# Reading a minibinder interface, replacement by replacement

The starting design is a 93-residue minibinder against a Crinkler effector protein N-terminal domain-containing protein from Amanita muscaria. Every structure and binding outcome here comes from computation, not experiment.

Target sequence: MSRKLNLNCLVFGDDTIFSVQIRRTESVDVLKKVIKRKKKPAFDHIPADKLTLWKVSFSVTPSLREDLSKHEFVDEESLSPVAKLSGIFSQAPIRENLHIVVKVSPTALRMNAFVASPVIHPAPPPVLYSQTVVLCAR

Starting binder: SNYVTFRVRGEELRVSYVRIIDAIYEAKKNKESSVKVGPYEIRLRLDRKDDRVRFRVELYEGDRLLAAREGEFPKGYNSIILYFIAAFLMLLN

The predicted pose of the binder on its target:
Amino acid sequence: MSRKLNLNCLVFGDDTIFSVQIRRTESVDVLKKVIKRKKKPAFDHIPADKLTLWKVSFSVTPSLREDLSKHEFVDEESLSPVAKLSGIFSQAPIRENLHIVVKVSPTALRMNAFVASPVIHPAPPPVLYSQTVVLCAR
Amino acid sequence: SNYVTFRVRGEELRVSYVRIIDAIYEAKKNKESSVKVGPYEIRLRLDRKDDRVRFRVELYEGDRLLAAREGEFPKGYNSIILYFIAAFLMLLN
Repeated sequence: MSRKLNLNCLVFGDDTIFSVQIRRTESVDVLKKVIKRKKKPAFDHIPADKLTLWKVSFSVTPSLREDLSKHEFVDEESLSPVAKLSGIFSQAPIRENLHIVVKVSPTALRMNAFVASPVIHPAPPPVLYSQTVVLCAR
Repeated sequence: SNYVTFRVRGEELRVSYVRIIDAIYEAKKNKESSVKVGPYEIRLRLDRKDDRVRFRVELYEGDRLLAAREGEFPKGYNSIILYFIAAFLMLLN
């Protein structure tokens, strides 16, 4: 069995599957860091520990988005950051399948720097102002 | 997990990620889309130019704008737009 895994990953909501290579001896927390690096610069402002990963096995077909929409991502089934990939992928995954789904904690996006541009609600009641958020891909 | 839960004026509401994703795709095709959640409407507007996407999300109650947020993102990052909308909703408290 190869020392390295090739894992096909998808950030939930994206169209583009990307592949990462990682040693079987690494843990999920390292996998999150590898995924974040692969998604540079879009994920530069997101701490790796704000990524939640699920192991999946879906065929990569035109129906994939529908298949994912029907799937229940249960929080208790998400991958523990300390789990070793050799335990998660004890058998070699099917090469052409999707293996990992990534979700980003919405609060991670709240923690980013904002360029404020208030949108004033008509009075009354003006209860909220909005901000312009510019993701600086650097 | 499959829903964004948010609160407006003490009322708790939820909207599935799938509905938000579908609205993002529609806005990519038609520049705009909307999602109704109870008495509220989440309106999306998307403008693509070159390698950038400008995105605006608004929350309405009837004709009244309650909140809005804008962002600008590189193309190919629909997930960032999804989580941007989720964060917008979660910040409404």

The binder's second helix lies along the target. Its Asn78 and Ser79 hydrogen-bond to target Asp14, while Ile80, Leu82, Tyr83, Ala86, Ala87 and Met90 meet a largely nonpolar surface that includes target Phe12, Phe43, Val104, Pro106 and Leu109. The first helix also covers target Phe12 and forms a salt bridge from binder Asp22 to target Arg65. The binder's N-terminus and sixth strand add outlying contacts.

Each candidate is made from the current lead, initially this design, and compared with it. Residues belong to the binder unless labelled as the target's.

## Candidate 1: F73Y

Phe73, in strand 6, has no lasting contact with the target. Predicted affinity for the F73Y variant stays about the same, and the lead is unchanged. The pose shifts, but tyrosine makes no lasting contact either, so its added hydroxyl apparently finds no partner.

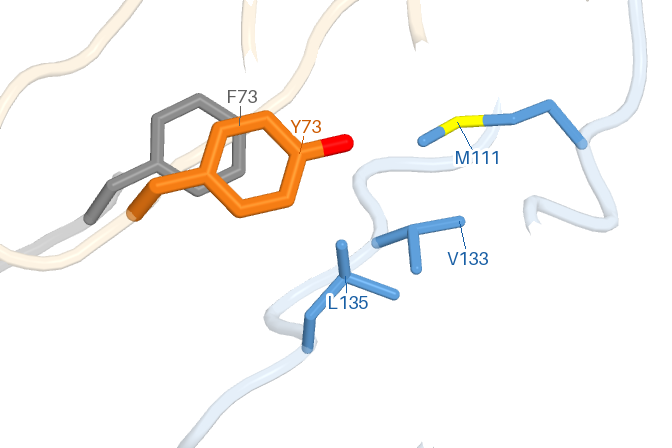
F73Y with target Met111, Val133 and Leu135, showing the old side chain in gray, the new one in orange and target residues in blue. The close-ups each come from a single predicted structure, whose polar contacts are dashed; the discussion ignores those that don't recur across predictions.

## Candidate 2: R56L/L82V/F84Q/L92I

In helix 2, Leu82 rests against target Phe12 and Phe84 grazes target Leu109, while Arg56 and Leu92 have no regular partners. Under these replacements, the interface is predicted to weaken, and they are dropped. The model cannot place this binder reliably. A shorter valine may cover target Phe12 less well, but four simultaneous changes obscure the cause.

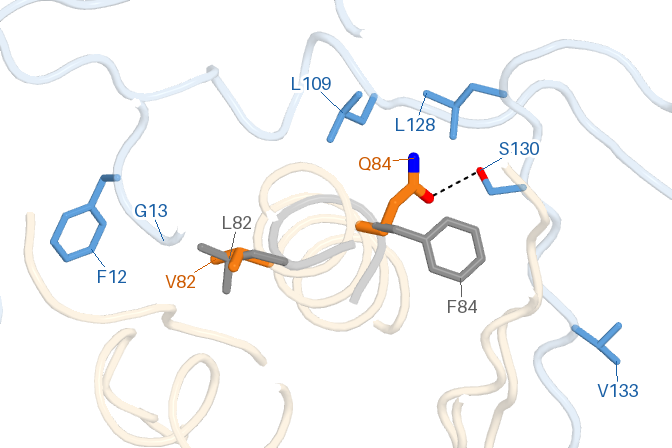
F84Q and L82V with target Phe12, Gly13 and Leu109.

## Candidate 3: I21M/R69E

Ile21 in helix 1 touches target Phe12 and Gly13; Arg69 in strand 6 lies against target Phe114 and Val133. Per the model, I21M/R69E probably leaves recognition of the target intact, and the lead stays. In a shifted pose, Met21 keeps only target Gly13, and Glu69 meets target Gln131. Tyr25 leaves target Arg65, but new contacts, including a backbone hydrogen bond from Leu65 to target Val127, may offset the losses.

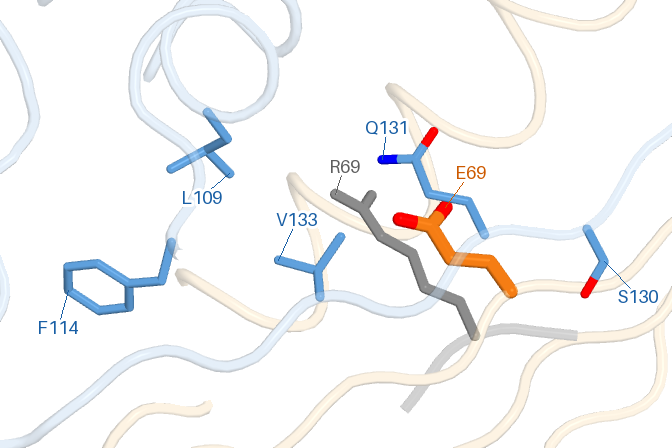
R69E with target Phe114, Gln131 and Val133.

## Candidate 4: L65W/A87M

Leu65 in strand 6 brushes target Val119, and Ala87 in helix 2 sits against target Leu109. Predicted affinity after L65W/A87M stands below that of the current lead, which is kept. No dependable pose emerges. Both side chains grow, and methionine may crowd a spot where alanine lets the helix approach closely.

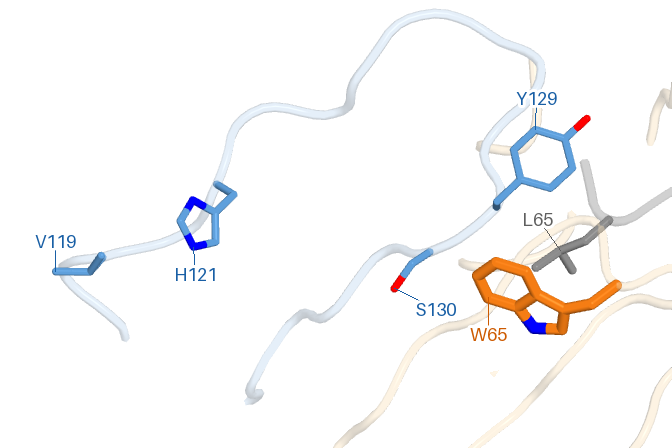
L65W with target Val119, His121 and Tyr129.

## Candidate 5: N78D/I80N

Early in helix 2, the backbone of Asn78 hydrogen-bonds to target Asp14, and Ile80 leans on target Phe43. This variant is predicted to be a far worse binder than the current lead and is discarded. Its placement is uncertain. Aspartate can still offer the backbone bond, so the likelier problem is a polar asparagine facing the target's aromatic ring.

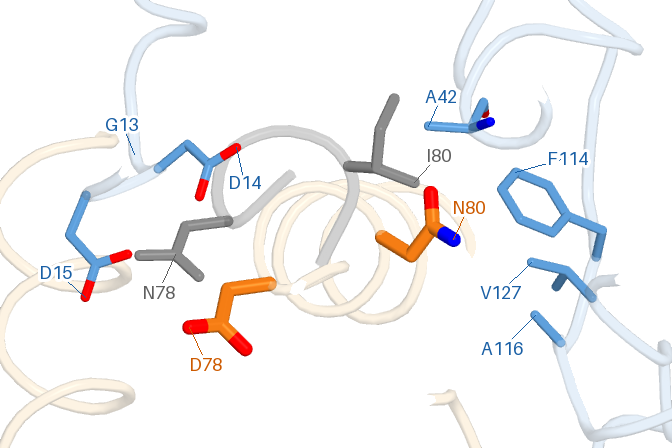
I80N and N78D with target Asp14, Asp15 and Ala42.

## Candidate 6: D22H/A87W

Asp22 forms the salt bridge with target Arg65, and Ala87 touches target Leu109. Predicted affinity for the D22H/A87W variant goes down, so neither replacement is kept. The model settles on no trustworthy arrangement. Histidine removes a complementary charge and tryptophan adds considerable bulk; either could be responsible.

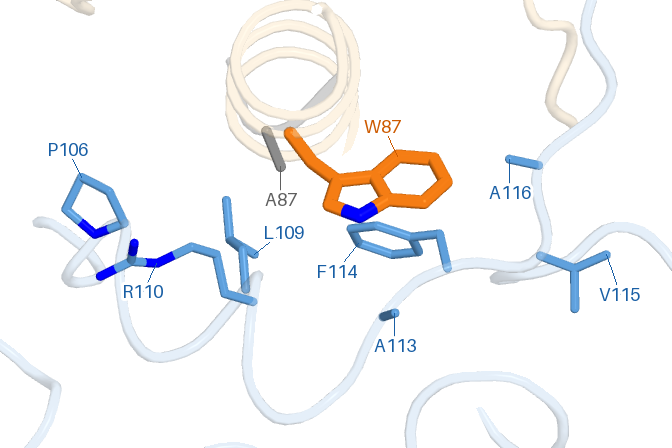
A87W with target Pro106, Leu109 and Phe114.

## Candidate 7: S1E/R9Y

Ser1 hydrogen-bonds to the backbone of target Phe73 and, through its own backbone, to target Lys103. Arg9 is a loop residue without a regular partner. Under S1E/R9Y, the modelled interface becomes weaker, and the lead holds. The pose is unreliable, but glutamate may fit poorly where a small hydroxyl serves, especially near the target's acidic Glu72 and Asp75.

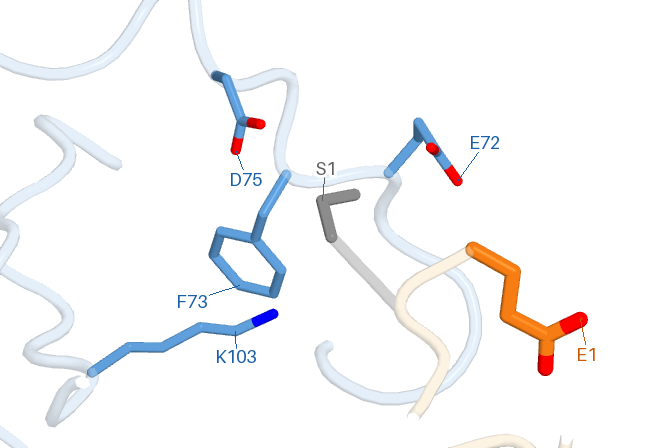
S1E, laid onto the earlier design's pose, with target Glu72, Phe73, Asp75 and Lys103.

## Candidate 8: L66S/E70I/F73W/Y83M

Tyr83 in helix 2 hydrogen-bonds to the backbone of target Phe12 and contacts target Lys103, Val104 and Leu109. In strand 6, Glu70 skims target Gln131 and Thr132, while Leu66 and Phe73 make no lasting contact. Per the model, this set probably impairs recognition severely, and it is rejected. No credible pose results. Losing the well-connected tyrosine is a plausible cause, though the strand changes could disturb the binder's fold.

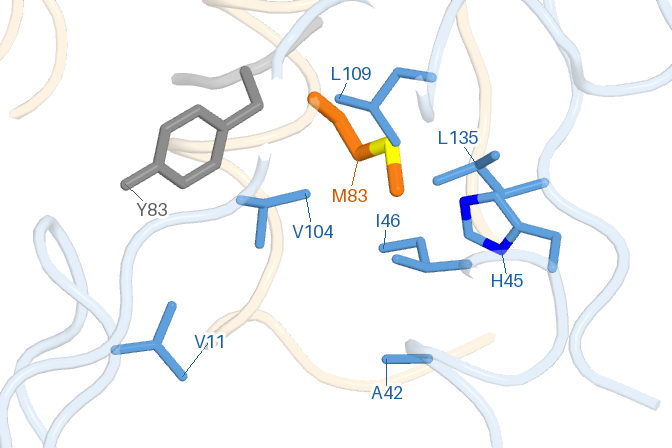
Y83M, laid onto the earlier design's pose, with target Val11, Val104 and Leu109.

## Candidate 9: E72R/Y83Q

Glu72 in strand 6 only brushes target Val133, whereas Tyr83 reaches target Phe12, Lys103, Val104 and Leu109. Expected affinity after E72R/Y83Q falls below that of the current lead, which remains. The complex is poorly defined. Glutamine can hydrogen-bond but lacks the ring's broad face, which may be what matters here.

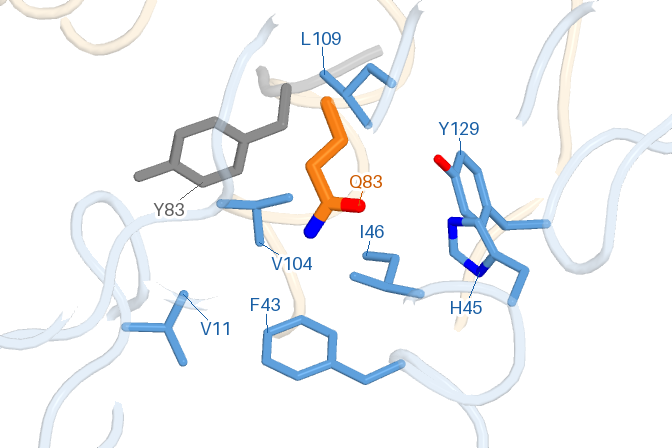
Y83Q with target Val11, Phe43, Val104 and Leu109.

## Candidate 10: Y83A/A87I

Tyr83 and Ala87 lie one helical turn apart and share target Leu109. The model rates this variant a worse binder than the current lead, so it is set aside. Its position on the target is unresolved. Bulk added at 87 seems not to replace the ring removed at 83, although neither change is tested alone.

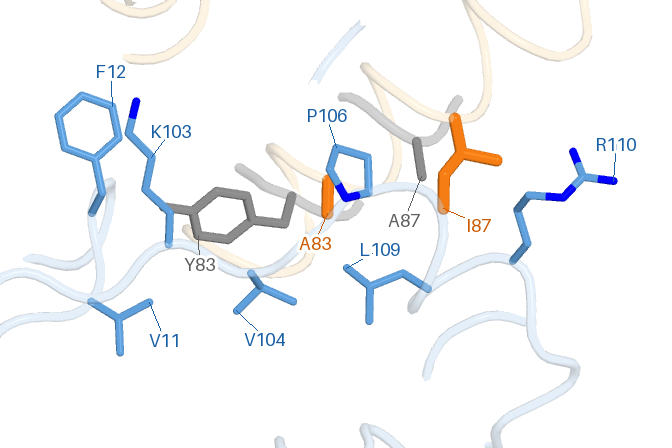
Y83A and A87I with target Lys103, Val104, Pro106 and Leu109.

## Candidate 11: S1A/R64E/L82I/F84A

Ser1 bonds to target Phe73 and Lys103, Leu82 touches target Phe12, and Phe84 grazes target Leu109. Arg64 has no regular partner. Predicted affinity for this variant drops sharply, and the lead is unchanged. With no reliable pose, the cause is open: a hydroxyl and a ring disappear, a charge reverses, and position 82 again receives a beta-branched residue, which helices tend to disfavor.

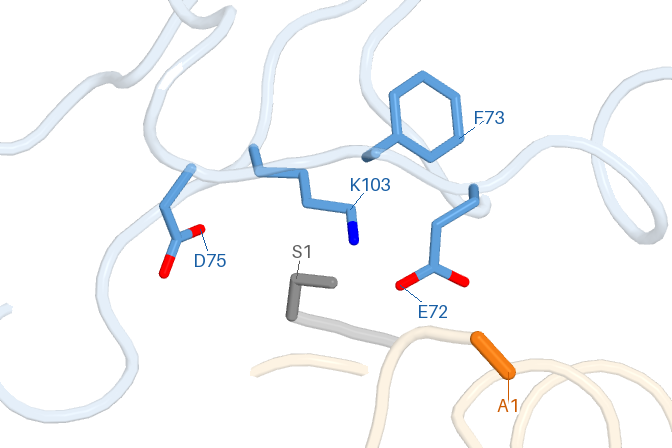
S1A, laid onto the earlier design's pose, with target Phe73, Asp75 and Lys103.

## Candidate 12: I21L

Ile21 sits against target Phe12 and Gly13. Under I21L, the interface is predicted to become much stronger, and this candidate becomes the current lead. Leu21 has the same partners. Elsewhere, Ser1 gains contact with target Trp54, and Tyr83 loses its hydrogen bond to target Phe12. These contacts hardly explain so large a gain. Leucine branches farther from the backbone, which may suit both the helix and the target's surface better.

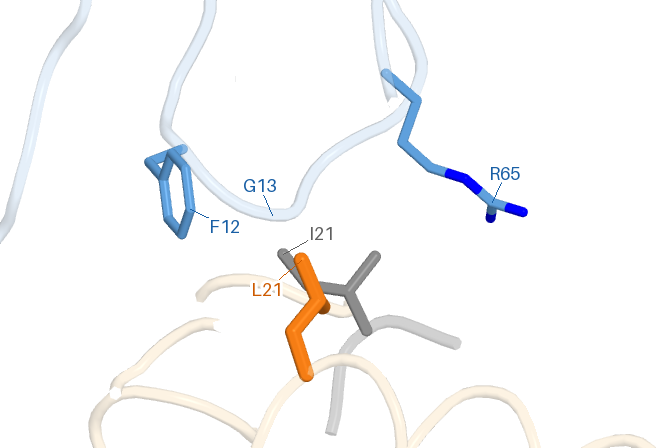
I21L with target Phe12, Gly13 and Arg65.

## Candidate 13: Y77E/I80L

Tyr77, in the loop before helix 2, touches target Ala42, and Ile80 touches target Phe43. Per the model, Y77E/I80L probably enhances recognition, and both replacements join the lead. Glu77 keeps its contact and adds a salt bridge to target Lys39, despite approaching the like-charged target Asp14. Leu80 covers both target Ala42 and Phe43. As the pose shifts, Tyr83 regains its hydrogen bond and Phe84 meets target Phe114. Charge pairing and broader nonpolar contact may both contribute.

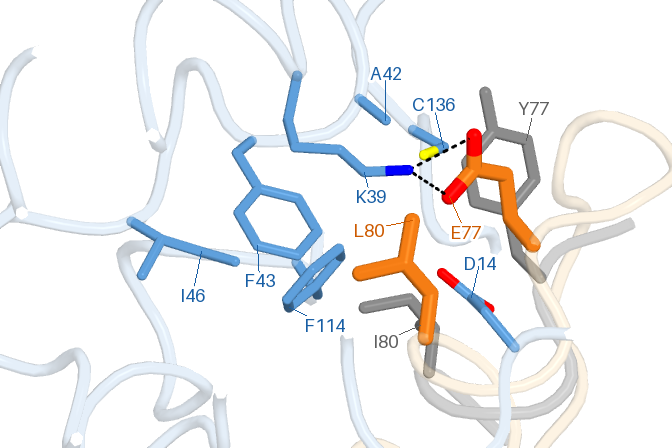
I80L and Y77E with target Asp14, Lys39, Ala42 and Phe43.

## Candidate 14: L21Y/G71L/G76N/L80F

Leu21 covers target Phe12 and Gly13, and Leu80 covers target Ala42 and Phe43. Gly76 grazes target Asp14; Gly71 has no lasting contact. Computed affinity after these replacements stands far below that of the current lead, which is retained. The binder cannot be placed with confidence. Aromatic rings may overfill the two leucine sites, and replacing the glycines may strain the fold.

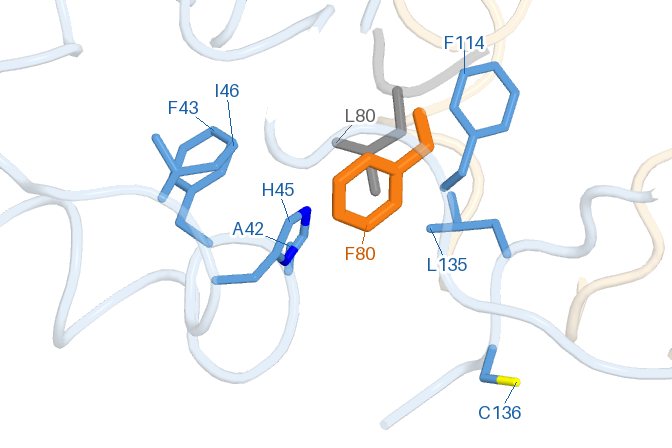
L80F with target Ala42, Phe43 and Ile46.

## Candidate 15: E70K/S79W

Glu70 now brushes target Tyr129. Ser79 nestles against target Val11 and Gly13 and bonds to target Asp14 through both backbone and side chain. This variant is predicted to bind worse than the current lead and is not kept. Trp79 touches target Val11, Asp14, Ala42 and Phe43 but makes neither hydrogen bond, and Lys70 has no regular partner. The pose shifts, and Tyr25 loses its hydrogen bond to target Asp15. Extra bulk appears a poor trade for well-placed polar bonds.

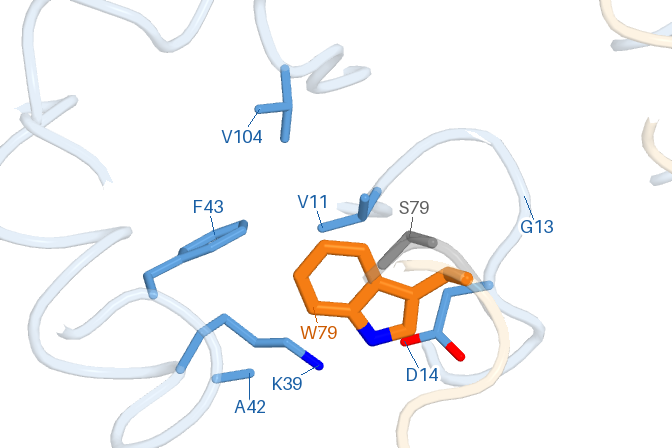
S79W with target Val11, Asp14, Ala42 and Phe43.

## Candidate 16: F84Y

In the current lead, Phe84 lies against target Phe114. Predicted affinity for the F84Y variant stays about the same, so phenylalanine remains. In a shifted pose, Tyr84 only skims target Leu109, Pro126 and Leu128, suggesting that the contact with target Phe114 is dispensable.

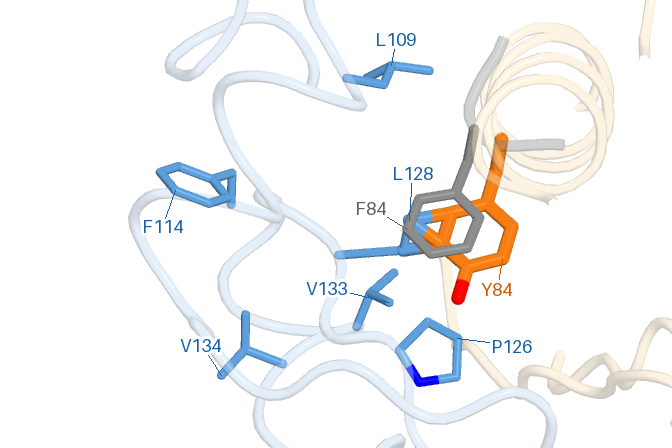
F84Y with target Leu109, Phe114, Pro126 and Leu128.

## Candidate 17: R56L/P74E

Arg56 in strand 5 now touches target Tyr129, while Pro74 has no lasting contact. Under R56L/P74E, the modelled interface becomes neither stronger nor weaker, and the lead stays. Neither new side chain engages the target. The pose shifts, and Asn78 gains a hydrogen bond to the backbone of target Gly13, perhaps balancing contacts lost by Tyr25, Tyr83 and Phe84.

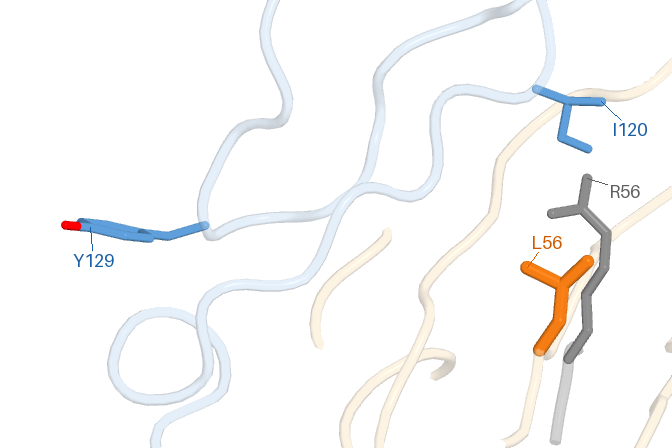
R56L with target Ile120 and Tyr129.

## Candidate 18: Y25R/F73A/N78D/L91A

Tyr25 in helix 1 hydrogen-bonds to target Asp15 and rests on target Arg65. The backbone of Asn78 bonds to target Asp14; Phe73 and Leu91 have no regular partners. Per the model, this set probably improves recognition, and all four replacements enter the lead.

Arg25 forms a salt bridge with target Asp15 while staying against the like-charged target Arg65. Asp78 preserves the backbone bond despite nearing target Asp15. Ala73 remains unengaged, and Ala91 grazes target Met111 and Ala113. In the shifted pose, Phe84 leaves target Phe114 and joins Ala87 against target Met111, and Arg69 bonds to the backbone of target Asn112. The salt bridge is an appealing explanation, but no replacement is isolated.

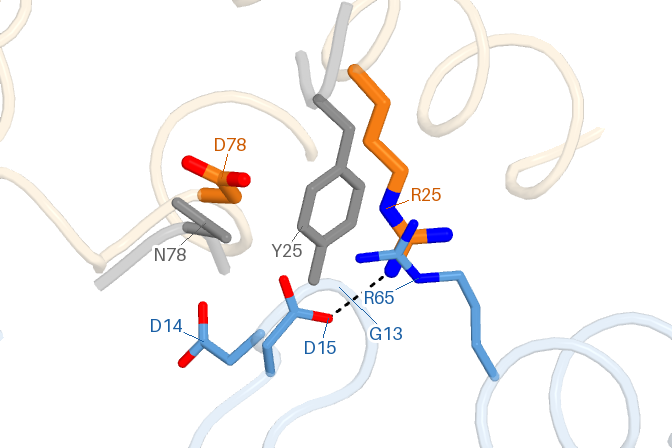
Y25R and N78D with target Gly13, Asp14, Asp15 and Arg65.

## Candidate 19: R25A/R52E/L66F/G76Q

Arg25 pairs with target Asp15 and touches target Arg65. Arg52 and Gly76 brush target Ala137 and Asp14 respectively, and Leu66 has no lasting contact. Predicted affinity after these replacements stands far below that of the current lead, and they are dropped. Ala25 and Glu52 no longer hold the target, while Gln76 still grazes target Asp14. Phe66 gains a backbone hydrogen bond to target Ala116, but the shifted pose costs contacts at Ser1, Arg69 and Pro74. Losing the salt bridge plausibly contributes.

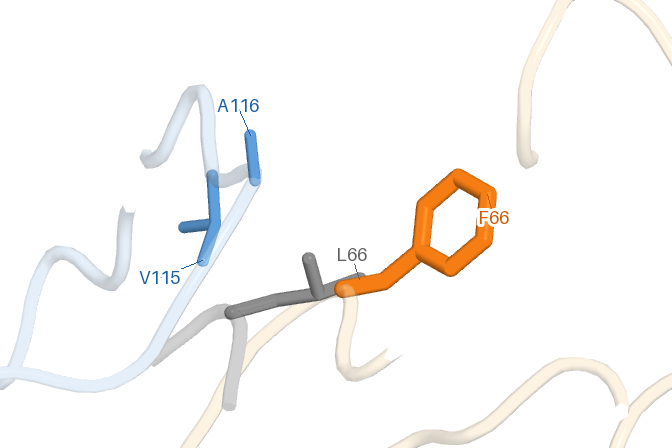
L66F with target Val115 and Ala116.

## The best design

Candidate 18 is the best overall, carrying I21L/Y25R/F73A/Y77E/N78D/I80L/L91A. It is predicted to bind far better than the starting design, with a confidently modelled interface.

Final binder: SNYVTFRVRGEELRVSYVRILDAIREAKKNKESSVKVGPYEIRLRLDRKDDRVRFRVELYEGDRLLAAREGEAPKGEDSLILYFIAAFLMALN

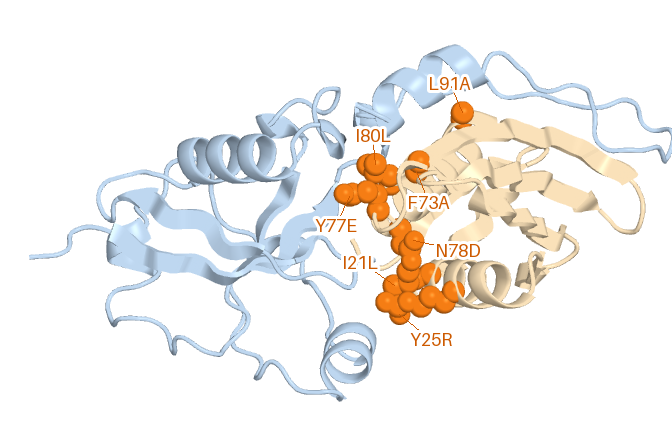
The final complex, with the target pale blue, the binder pale orange and side chains that differ from the start as orange spheres.

## What this target wants

The predictions favor a nonpolar center with specific polar partners around it. Leucine at binder position 21, against target Phe12 and Gly13, has the clearest support, since its large gain comes from a single replacement. Helix 2 supplies most of the remaining center: Leu80 against target Ala42 and Phe43, Leu82 against target Phe12, the Tyr83 ring against target Lys103 and Val104, and Ala86, Ala87 and Met90 around target Pro106.

Around these, the predictions favor a small hydrogen-bonding serine at 79 for target Asp14, an acid at 77 for target Lys39, and arginine at 25 for target Asp15. Serine at position 1 also appears worth keeping. Positions 56 and 73 seem more permissive, and 84 accepts either phenylalanine or tyrosine.

The predictions argue against bulk at 79 or 87, aromatic rings at 21 or 80, a polar residue at 80, beta-branching at 82, and removing the ring at 83 or the arginine at 25. Each warning rests on candidates with several replacements, so it describes a pattern and does not establish a single cause.